Target, DNA sulfur modification protein DndE from bacteria: MRPPVEHVRVSTKGKEILIKIKRRTGLEHWNEVCRVALCHSLSNPTSPPKLERVSDSTIDIEWKTFAGQYQKEFAAMIMLRSKQHGININDREEIAQYFRSHLERGIVSLQTSKDVSSLFHYSQHFELKDNP

Starting minibinder, 88 residues: MEENSEEFKMLAKILFYLEVFNDYNYSKELEEIREELLEILEKMFELEEMKDKKDEKEYKEAEKELRKEIIKLLKKLEEIYKDFKKKR

In silico complex, binder last:
């Protein structure tokens, strides 16, 4: 499965949120927090709102580094959901915007999670909301 | 109502469990679950291609069977998580 983007970028606002999350959870790596944020957004049944103008932060992660061992799983999840949401999966710009919207929504959503620190502290402690 | 939303939510939860276990060097069982997830995702793509066909009954039957596979896989991960917590 072709990745949705070659490089994962995060907005300036998104980076500030990620800094706070890393501080609360003790997580060491941007890609870890971003992968969890993406899972949160994907669990939301709605298509993420289209991003307006955003400033890119210094965070720039190659897809392989972002997804780690789950490269195929994350790529497939994004491509499948984009098709379900009516995105043209042959349009690389549209897929990239869709992916970016999911990531940014997920970062915001993760910031408000009450269990964020317990979610990541031991990698064994977590609960996702069953019904958002 | 939103049938693919429920299945996809469970898939996202499965992926989240796998991410939680990422740094824990846990077993052939987790490797098998990853393989099953990829098979399910391939079947979900095939199911989406079926949406363009006329036979809505065939689509719904395939979706129902795939939902059972997803639920079974999620239950496996929940059991692994319970065992994982007991060691702590």
């Amino acid at each position: 499965m072709r990745p949705p983007v070659e490089h994962v970028r995060v907005s300036t606002k998104g980076k500030e949120i990620l800094i706070k999350i890393k501080r609360r959870t003790g997580l060491e790596h941007w890609n870890e927090v971003c992968r969890v944020a993406l899972c949160h957004s994907l669990s939301n049944p709605t298509s993420p709102p289209k991003l307006e103008r955003v400033s890119d932060s210094t965070i720039d992660i190659e897809w392989k580094t972002f997804a780690g061992q789950y490269q195929k799983e994350f790529a497939a999840m994004i491509m499948l959901r984009s098709k379900q949401h009516g995105i043209n999966i042959n349009d690389r710009e549209e897929i990239a915007q869709y992916f970016r919207s999911h990531l940014e929504r997920g970062i915001v959503s993760l910031q408000t999670s009450k269990d964020v620190s317990s979610l990541f502290h031991y990698s064994q402690h977590f609960e996702l909301k069953d019904n958002p | 109502m939103e049938e693919n939303s429920e299945e996809f939510k469970m898939l996202a939860k499965i992926l989240f469990y796998l991410e939680v276990f990422n740094d824990y060097n846990y077993s052939k069982e987790l490797e098998e679950i990853r393989e099953e997830l990829l098979e399910i995702l391939e079947k979900m793509f095939e199911l989406e291609e079926m949406k363009d066909k006329k036979d809505e009954k065939e689509y719904k039957e395939a979706e129902k069977e795939l939902r059972k596979e997803i639920i079974k896989l999620l239950k496996k991960l929940e059991e692994i998580y319970k065992d994982f917590k007991k060691k702590r």

The binder lays two of its three helices against a largely helical site. Target Cys39, Leu42, Phe74, Met77 and Leu80 offer nonpolar surface, bordered by polar residues such as Arg35, Gln69, Glu73 and Lys83. All structures and binding outcomes here are computed predictions, with no experimental measurement behind them.

The starting design is the initial lead, and substitutions carry forward only when a variant becomes the current lead. Residues belong to the binder unless marked as the target's.

## Variant 1

In p.Lys9His + p.Phe16Trp + p.Tyr17Ile + p.Asn22Ser, the original Lys9 touches target Ser43, Phe16 target Val36, Cys39 and Leu119, and Asn22 target Gln69 and Tyr70. What is the expected effect on binding?

It is expected to diminish. The binder shifts, Trp16 loses target Cys39, and Ser22 loses target Tyr70. Tryptophan may be too bulky here.

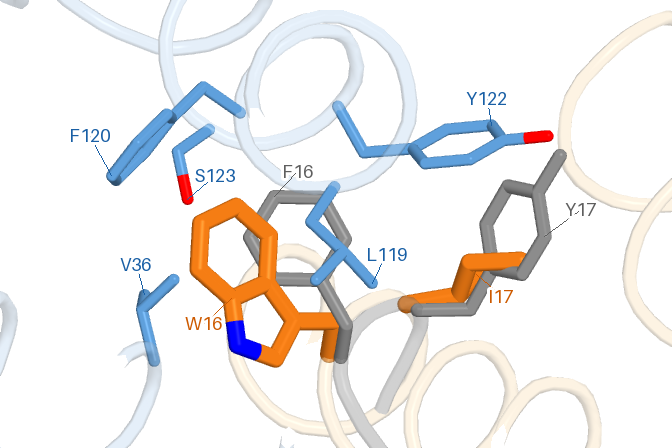
The substitutions p.Phe16Trp + p.Tyr17Ile near target Val36, Leu119 and Tyr122, with the old binder overlaid on the new pose (old side chains gray, new orange, target blue). Here and below, any dashes link polar atoms that lie close in one sampled model; the text follows the consensus of the predictions, so the two can differ.

## Variant 2

Before p.Glu2Asp + p.Asn22Met + p.Leu37Ile + p.Leu41Arg, Leu37 rests on target Glu73 and Leu41 on target Ala76 and Met77. Does the set help or hurt?

It hurts predicted binding badly. No reliable complex emerges. Burying arginine's charge against nonpolar residues is a plausible cause.

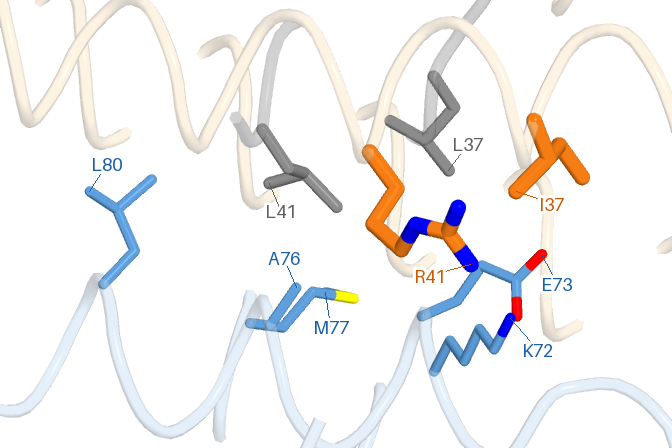
The substitutions p.Leu41Arg + p.Leu37Ile near target Glu73, Ala76 and Met77.

## Variant 3

Of the residues replaced in p.Lys13Ala + p.Tyr17Ala + p.Val20Ile + p.Phe45Ala, only Phe45 has stable partners: target Met1, Ala76, Met79 and Leu80. Is recognition predicted to improve?

No, it worsens sharply. The binder moves and Ala45 merely grazes target Leu80. A methyl group probably cannot cover the patch the ring occupied.

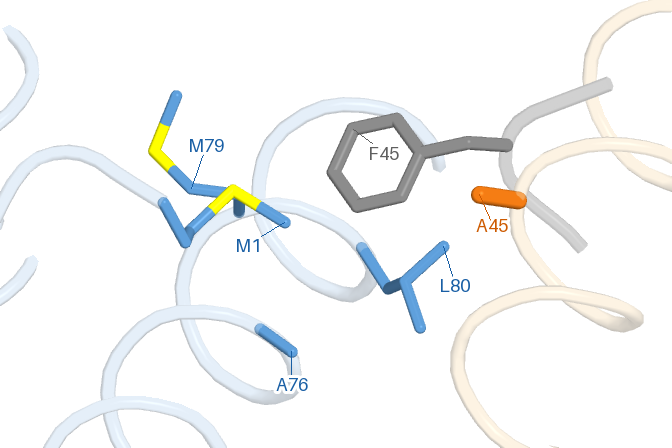
The substitution p.Phe45Ala beside target Met1, Ala76, Met79 and Leu80.

## Variant 4

The set p.Phe8Gln + p.Met44Val + p.Phe45Val + p.Lys85Ser alters three residues touching target Leu80, with Phe8 also reaching target Leu42, Met77 and Arg81. Which is predicted to bind more tightly, variant or current lead?

The current lead, by far. In a shifted pose, Gln8 retains only target Leu80 and Val45 loses target Ala76. Removing both rings likely strips away much hydrophobic packing.

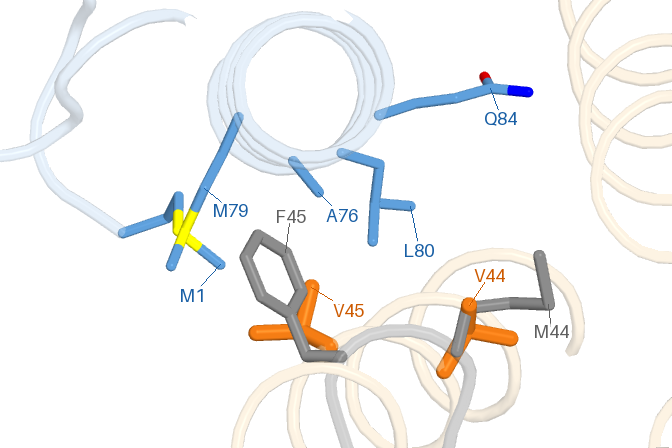
The substitutions p.Phe45Val + p.Met44Val near target Met1, Met79 and Leu80.

## Variant 5

Before p.Phe8Tyr + p.Leu11Tyr + p.Lys13His + p.Leu18Phe, Phe8 and Leu11 share target Met77, while Leu18 lies against target Tyr70. Would these substitutions help or hurt?

They would hurt greatly, the model predicts. The binder shifts, and Tyr8 abandons all of phenylalanine's partners for target Ser43 and Phe126. Two larger, hydroxyl-bearing rings may crowd this surface.

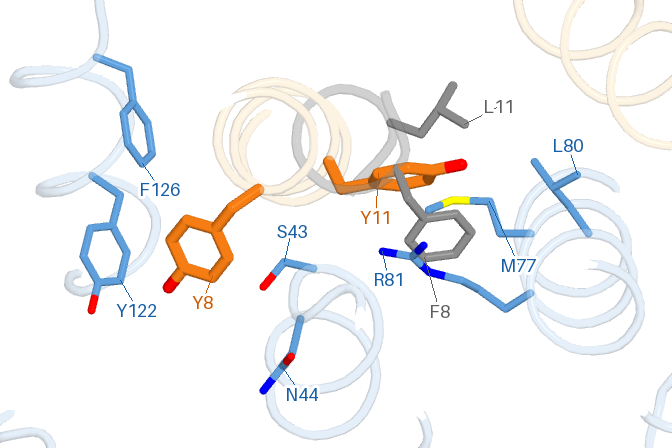
The substitutions p.Phe8Tyr + p.Leu11Tyr near target Ser43, Met77 and Phe126, with the old binder overlaid on the new pose.

## Variant 6

In p.Leu11Arg + p.Leu41Ile + p.Phe45Ala + p.Phe84Asp, the first three positions normally cover the region around target Ala76, Met77 and Leu80. Is affinity likely to rise or fall?

Predicted affinity falls steeply, and the binder cannot be placed with confidence. A charge beside target Met77 and the missing Phe45 ring could each contribute.

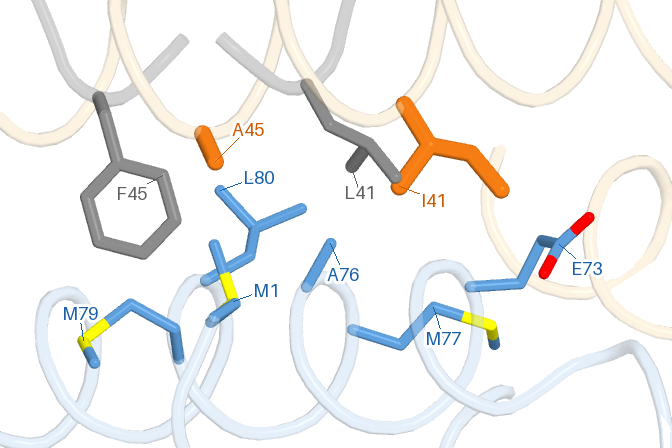
The substitutions p.Phe45Ala + p.Leu41Ile near target Ala76, Met77 and Leu80.

## Variant 7

Before p.Asn4Asp + p.Val20Ile, Asn4 brushes target Arg81 and Gln84, and Val20 has no regular partner. Briefly, what should happen to binding?

It is expected to weaken. Ile20 reaches target Tyr122, and Asp4 still skims target Arg81. These small contact changes do not explain the loss.

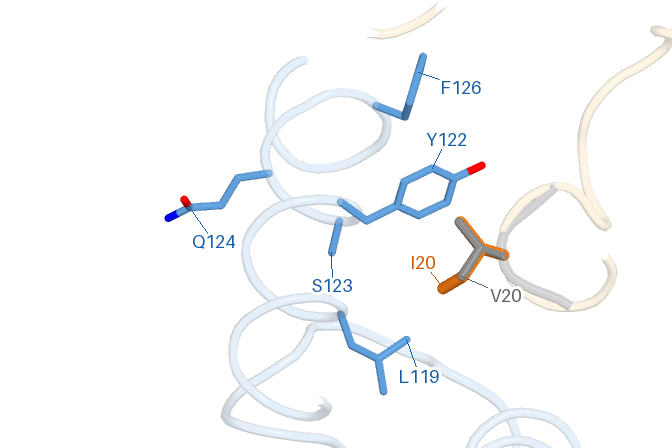
The substitution p.Val20Ile near target Leu119, Tyr122 and Phe126.

## Variant 8

The pair p.Asn4Asp + p.Tyr17Ala alters the lightly engaged Asn4 and the unengaged Tyr17. Does it help or hurt?

It hurts predicted binding. Asp4 loses contact, Ala17 meets target Phe126, and the repositioned Asn22 releases target Gln69 and Tyr70. Both variants containing Asp4 fare worse, making it a suspect, though it is never tested alone.

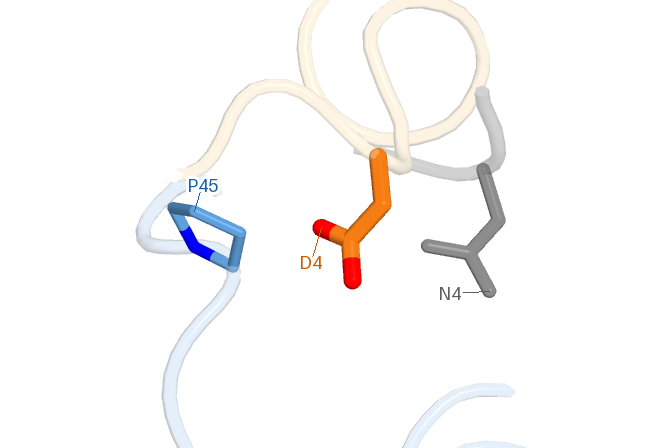
The substitution p.Asn4Asp with target Pro45, the old binder overlaid on the new pose.

## Variant 9

In p.Lys13Arg + p.Phe16Tyr, only Phe16 starts with firm contacts, to target Val36, Cys39 and Leu119. Does the pair improve modelled recognition?

No, recognition becomes much poorer. The binder slides, both new residues meet target Ser123, and Tyr16 loses all three former partners. Its hydroxyl may be hard to accommodate among them.

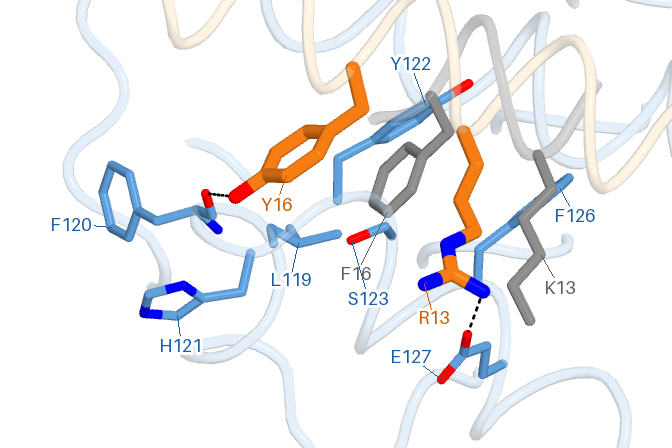
The substitutions p.Phe16Tyr + p.Lys13Arg near target Leu119, Ser123 and Phe126.

## Variant 10

The set p.Leu11Phe + p.Ala12Gln + p.Phe16Arg + p.Leu18Tyr changes four contact residues, including Ala12, which sits against target Leu42 and Ser43. Does variant or current lead bind more tightly in the prediction?

The current lead, by a wide margin. The pose changes, Gln12 loses target Leu42, and Arg16 keeps only target Leu119. Long polar side chains probably suit this close-packed face poorly.

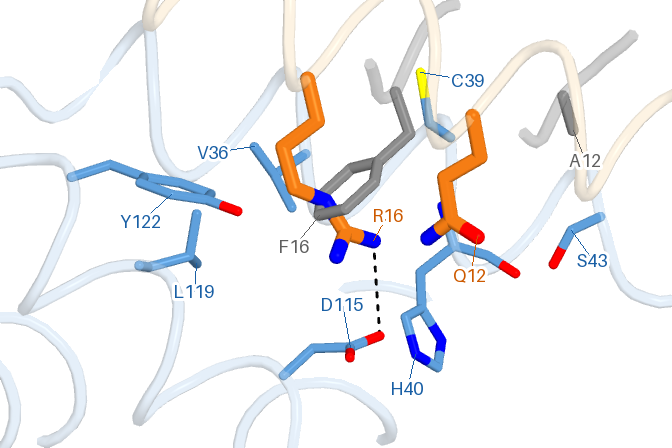
The substitutions p.Phe16Arg + p.Ala12Gln near target Cys39, Ser43 and Leu119.

## Variant 11

Before p.Lys9Gly + p.Leu11Met + p.Leu15Met + p.Leu38Ala, Leu15 touches target Cys39 and Phe74, and Leu38 target Lys72 and Glu73. Would the interaction benefit or suffer?

It is predicted to suffer heavily. Met15 finds additional partners, but Ala38 loses contact and Gly9 and Met11 keep only glancing ones. Glycine may also destabilize the helix.

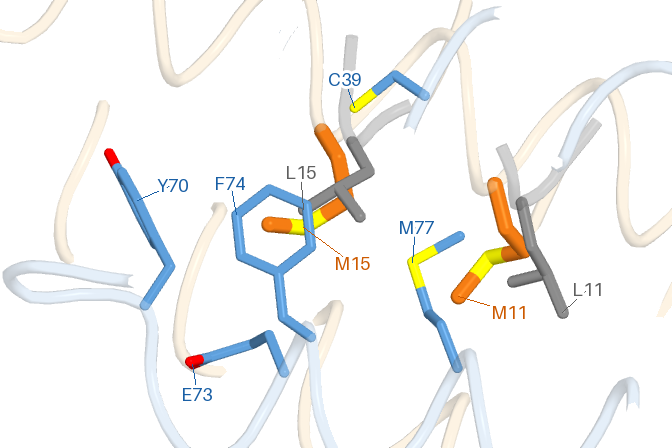
The substitutions p.Leu15Met + p.Leu11Met near target Cys39, Phe74 and Met77.

## Variant 12

Among p.Leu15Phe + p.Tyr81Leu + p.Phe84Tyr + p.Arg88Tyr, only Leu15 starts at the interface, by target Cys39 and Phe74. Is a gain or loss of affinity likely?

A large loss is predicted. Phe15 adds target Tyr70, Glu73 and Met77, but the binder shifts and Leu11, Leu18 and Leu37 each lose packing. The ring may wedge its neighbours away.

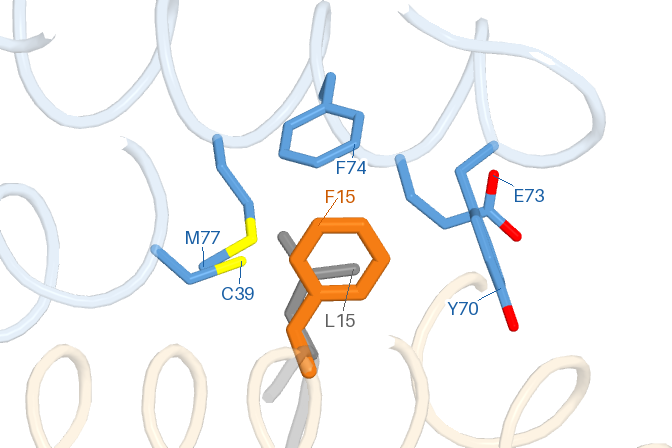
The substitution p.Leu15Phe among target Cys39, Tyr70, Phe74 and Met77.

## Variant 13

Before p.Ser5Glu + p.Leu18Phe + p.Asn22Glu + p.Leu41Lys, Ser5 touches target Pro45, Leu18 and Asn22 target Tyr70, and Leu41 target Ala76 and Met77. What effect on binding is expected?

A severe reduction, with no trustworthy binding arrangement. As with arginine earlier, a charge at position 41 is a likely culprit, though not an isolated one.

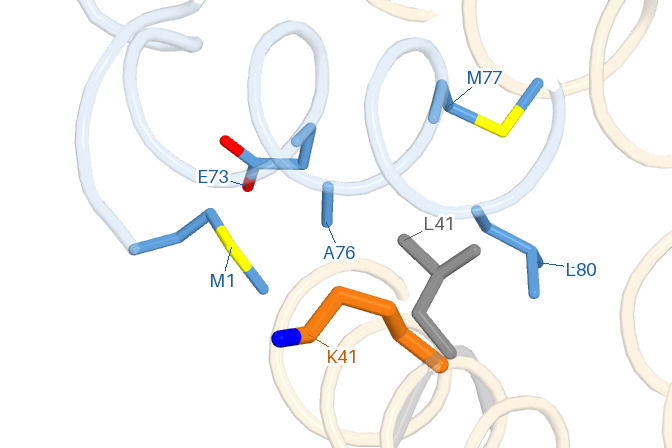
The substitution p.Leu41Lys near target Ala76, Met77 and Leu80, with the variant overlaid on the earlier design's pose.

## Variant 14

In p.Asn22Asp + p.Arg34Lys + p.Leu41Val + p.Glu48Met, the original Arg34 forms a salt bridge with target Glu73, and Glu48 hydrogen-bonds to target Gln84. Does the set help or hurt?

Neither: predicted binding is about the same, and the current lead stays. Both interactions disappear as the pose shifts, but Asp22 and Lys34 still hydrogen-bond to target Gln69. Val41 packs against target Ala76 and Leu80, and Met48 against target Lys83 and Gln84. The lost polar links appear dispensable in this combination.

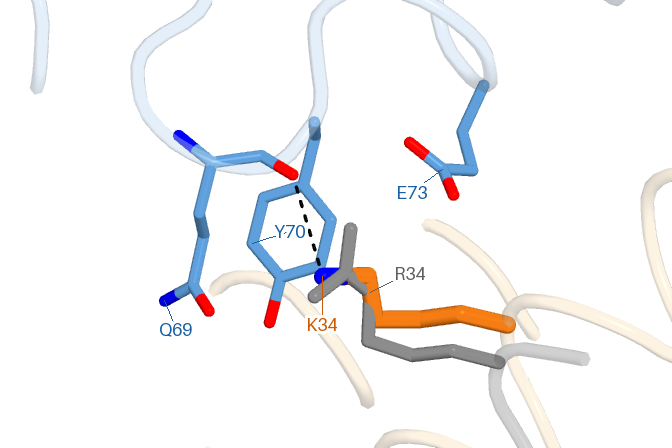
The substitution p.Arg34Lys beside target Gln69, Tyr70 and Glu73.

## Variant 15

Before p.Lys9Ile + p.Lys13Ile, Lys9 rests on target Ser43 and Lys13 has no lasting contact. Is recognition predicted to improve?

Yes, and this variant becomes the current lead. In an adjusted pose, Ile9 touches target Ser43 and Pro45, while Ile13 brushes target Leu119. Replacing two charges with nonpolar side chains plausibly extends the helix's hydrophobic face, although their individual contributions are unknown.

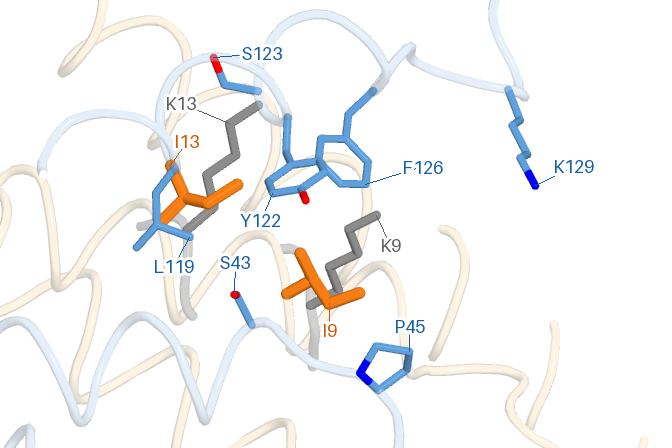
The substitutions p.Lys9Ile + p.Lys13Ile near target Ser43, Pro45 and Leu119.

## Variant 16

Before p.Leu15Asp + p.Glu19Gln + p.Glu49Arg + p.Glu78Asn, Leu15 contacts target Cys39 and Phe74, while Glu19 and Glu49 form salt bridges with target Arg35 and Lys83, respectively. Which has the tighter predicted binding, variant or current lead?

The current lead, overwhelmingly. The model finds no dependable placement for the variant. Aspartate would bury a charge, and neither salt bridge could survive.

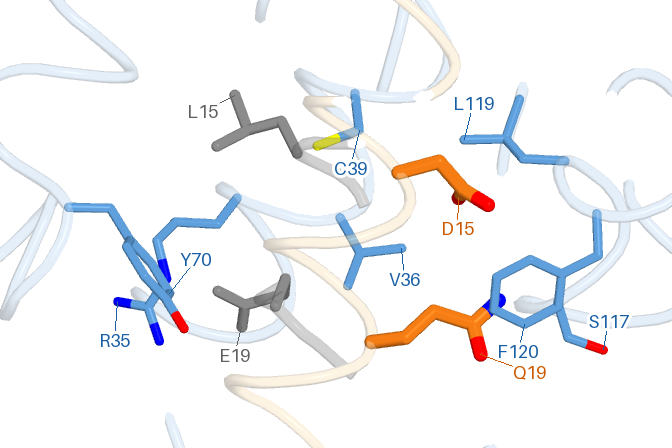
The substitutions p.Leu15Asp + p.Glu19Gln near target Arg35 and Cys39, with the variant overlaid on the earlier design's pose.

## Variant 17

In p.Phe16Trp + p.Tyr17Met + p.Phe45Val + p.Lys68Leu, the engaged residues are Phe16, by target Val36, Cys39 and Leu119, and Phe45, now by target Met1, Met79, Leu80 and Lys83. Would the changes help or hurt?

They would hurt modelled binding severely. Trp16 again loses target Cys39, and Val45 loses target Lys83. Probably one replacement is too large and the other too small.

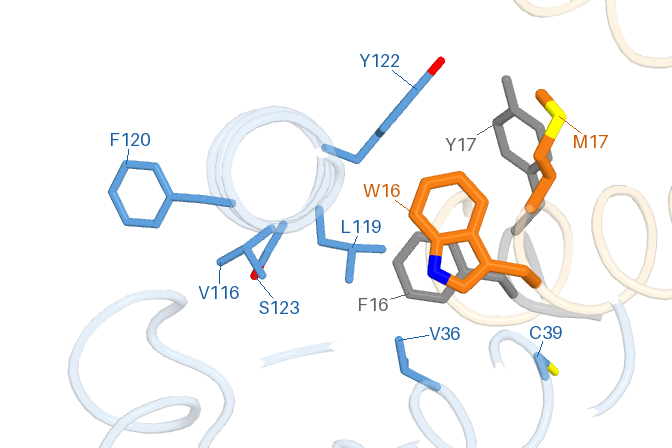
The substitutions p.Phe16Trp + p.Tyr17Met near target Val36, Cys39 and Leu119.

## Variant 18

Before p.Val20Ile + p.Asp23Met + p.Leu37Tyr + p.Glu48Gln, Val20 and Asp23 lack stable partners, Leu37 touches target Glu73, and Glu48 target Lys83 and Gln84. Is the variant likely to gain or lose affinity?

It is predicted to gain, and becomes the current lead. Ile20 reaches target Ser117, Met23 target Leu27 and Glu32, and Tyr37 adds target Met77. Gln48 keeps its packing without the hydrogen bond. Broader packing may explain the gain, as may removing an acid that lay near target Glu32 in the starting design. Ile20 also appeared in poorer variants, and no single substitution can be credited.

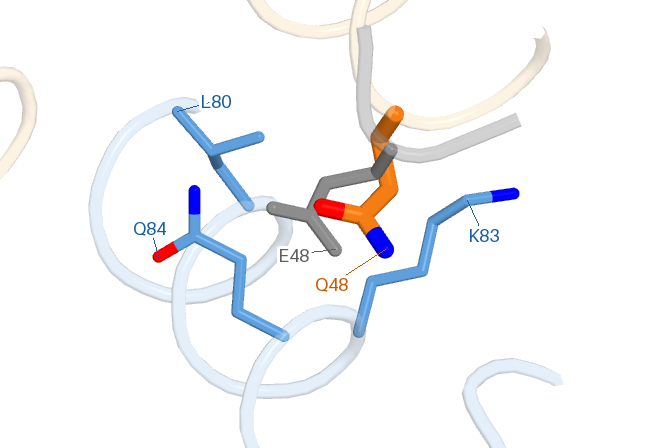
The substitution p.Glu48Gln beside target Leu80, Lys83 and Gln84.

## The resulting design

The best design overall carries p.Lys9Ile + p.Lys13Ile + p.Val20Ile + p.Asp23Met + p.Leu37Tyr + p.Glu48Gln and has a confidently modelled interface. Its third helix also meets the target, with Lys85 and the nearby Arg88 pairing with target Asp115.

Final sequence: MEENSEEFIMLAIILFYLEIFNMYNYSKELEEIREEYLEILEKMFELQEMKDKKDEKEYKEAEKELRKEIIKLLKKLEEIYKDFKKKR

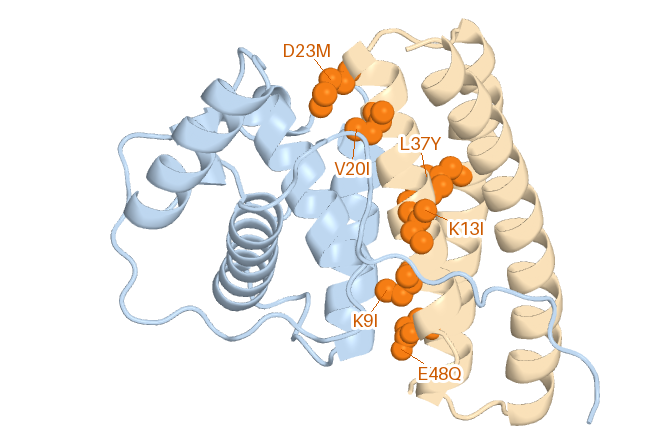
The whole final complex, with the target pale blue, the binder pale orange and side chains that differ from the start as orange spheres.

## What DndE wants from a binder

Because substitutions always came in groups, preferences at individual positions are inferences. The predictions favor phenylalanine at binder position 8, against target Leu42, Met77 and Leu80; at 16, against target Cys39 and Leu119; and at 45, against target Met1, Met79 and Leu80. Alongside these, they favor a small Ala12, leucines at 11, 15, 18 and 38, and leucine or valine at 41.

Around that core, they favor isoleucines at 9 and 13, and Met23 and Tyr37 in combination with Ile20 and Gln48. Glu19 and Glu49 complement target Arg35 and Lys83, while positions 22, 34 and 48 appear more tolerant.

The predictions argue against charges at 11, 15, 16 or 41, bulkier rings at 8 or 16, and small side chains at 45. Extra contacts appear to offer little when they displace the packing around them.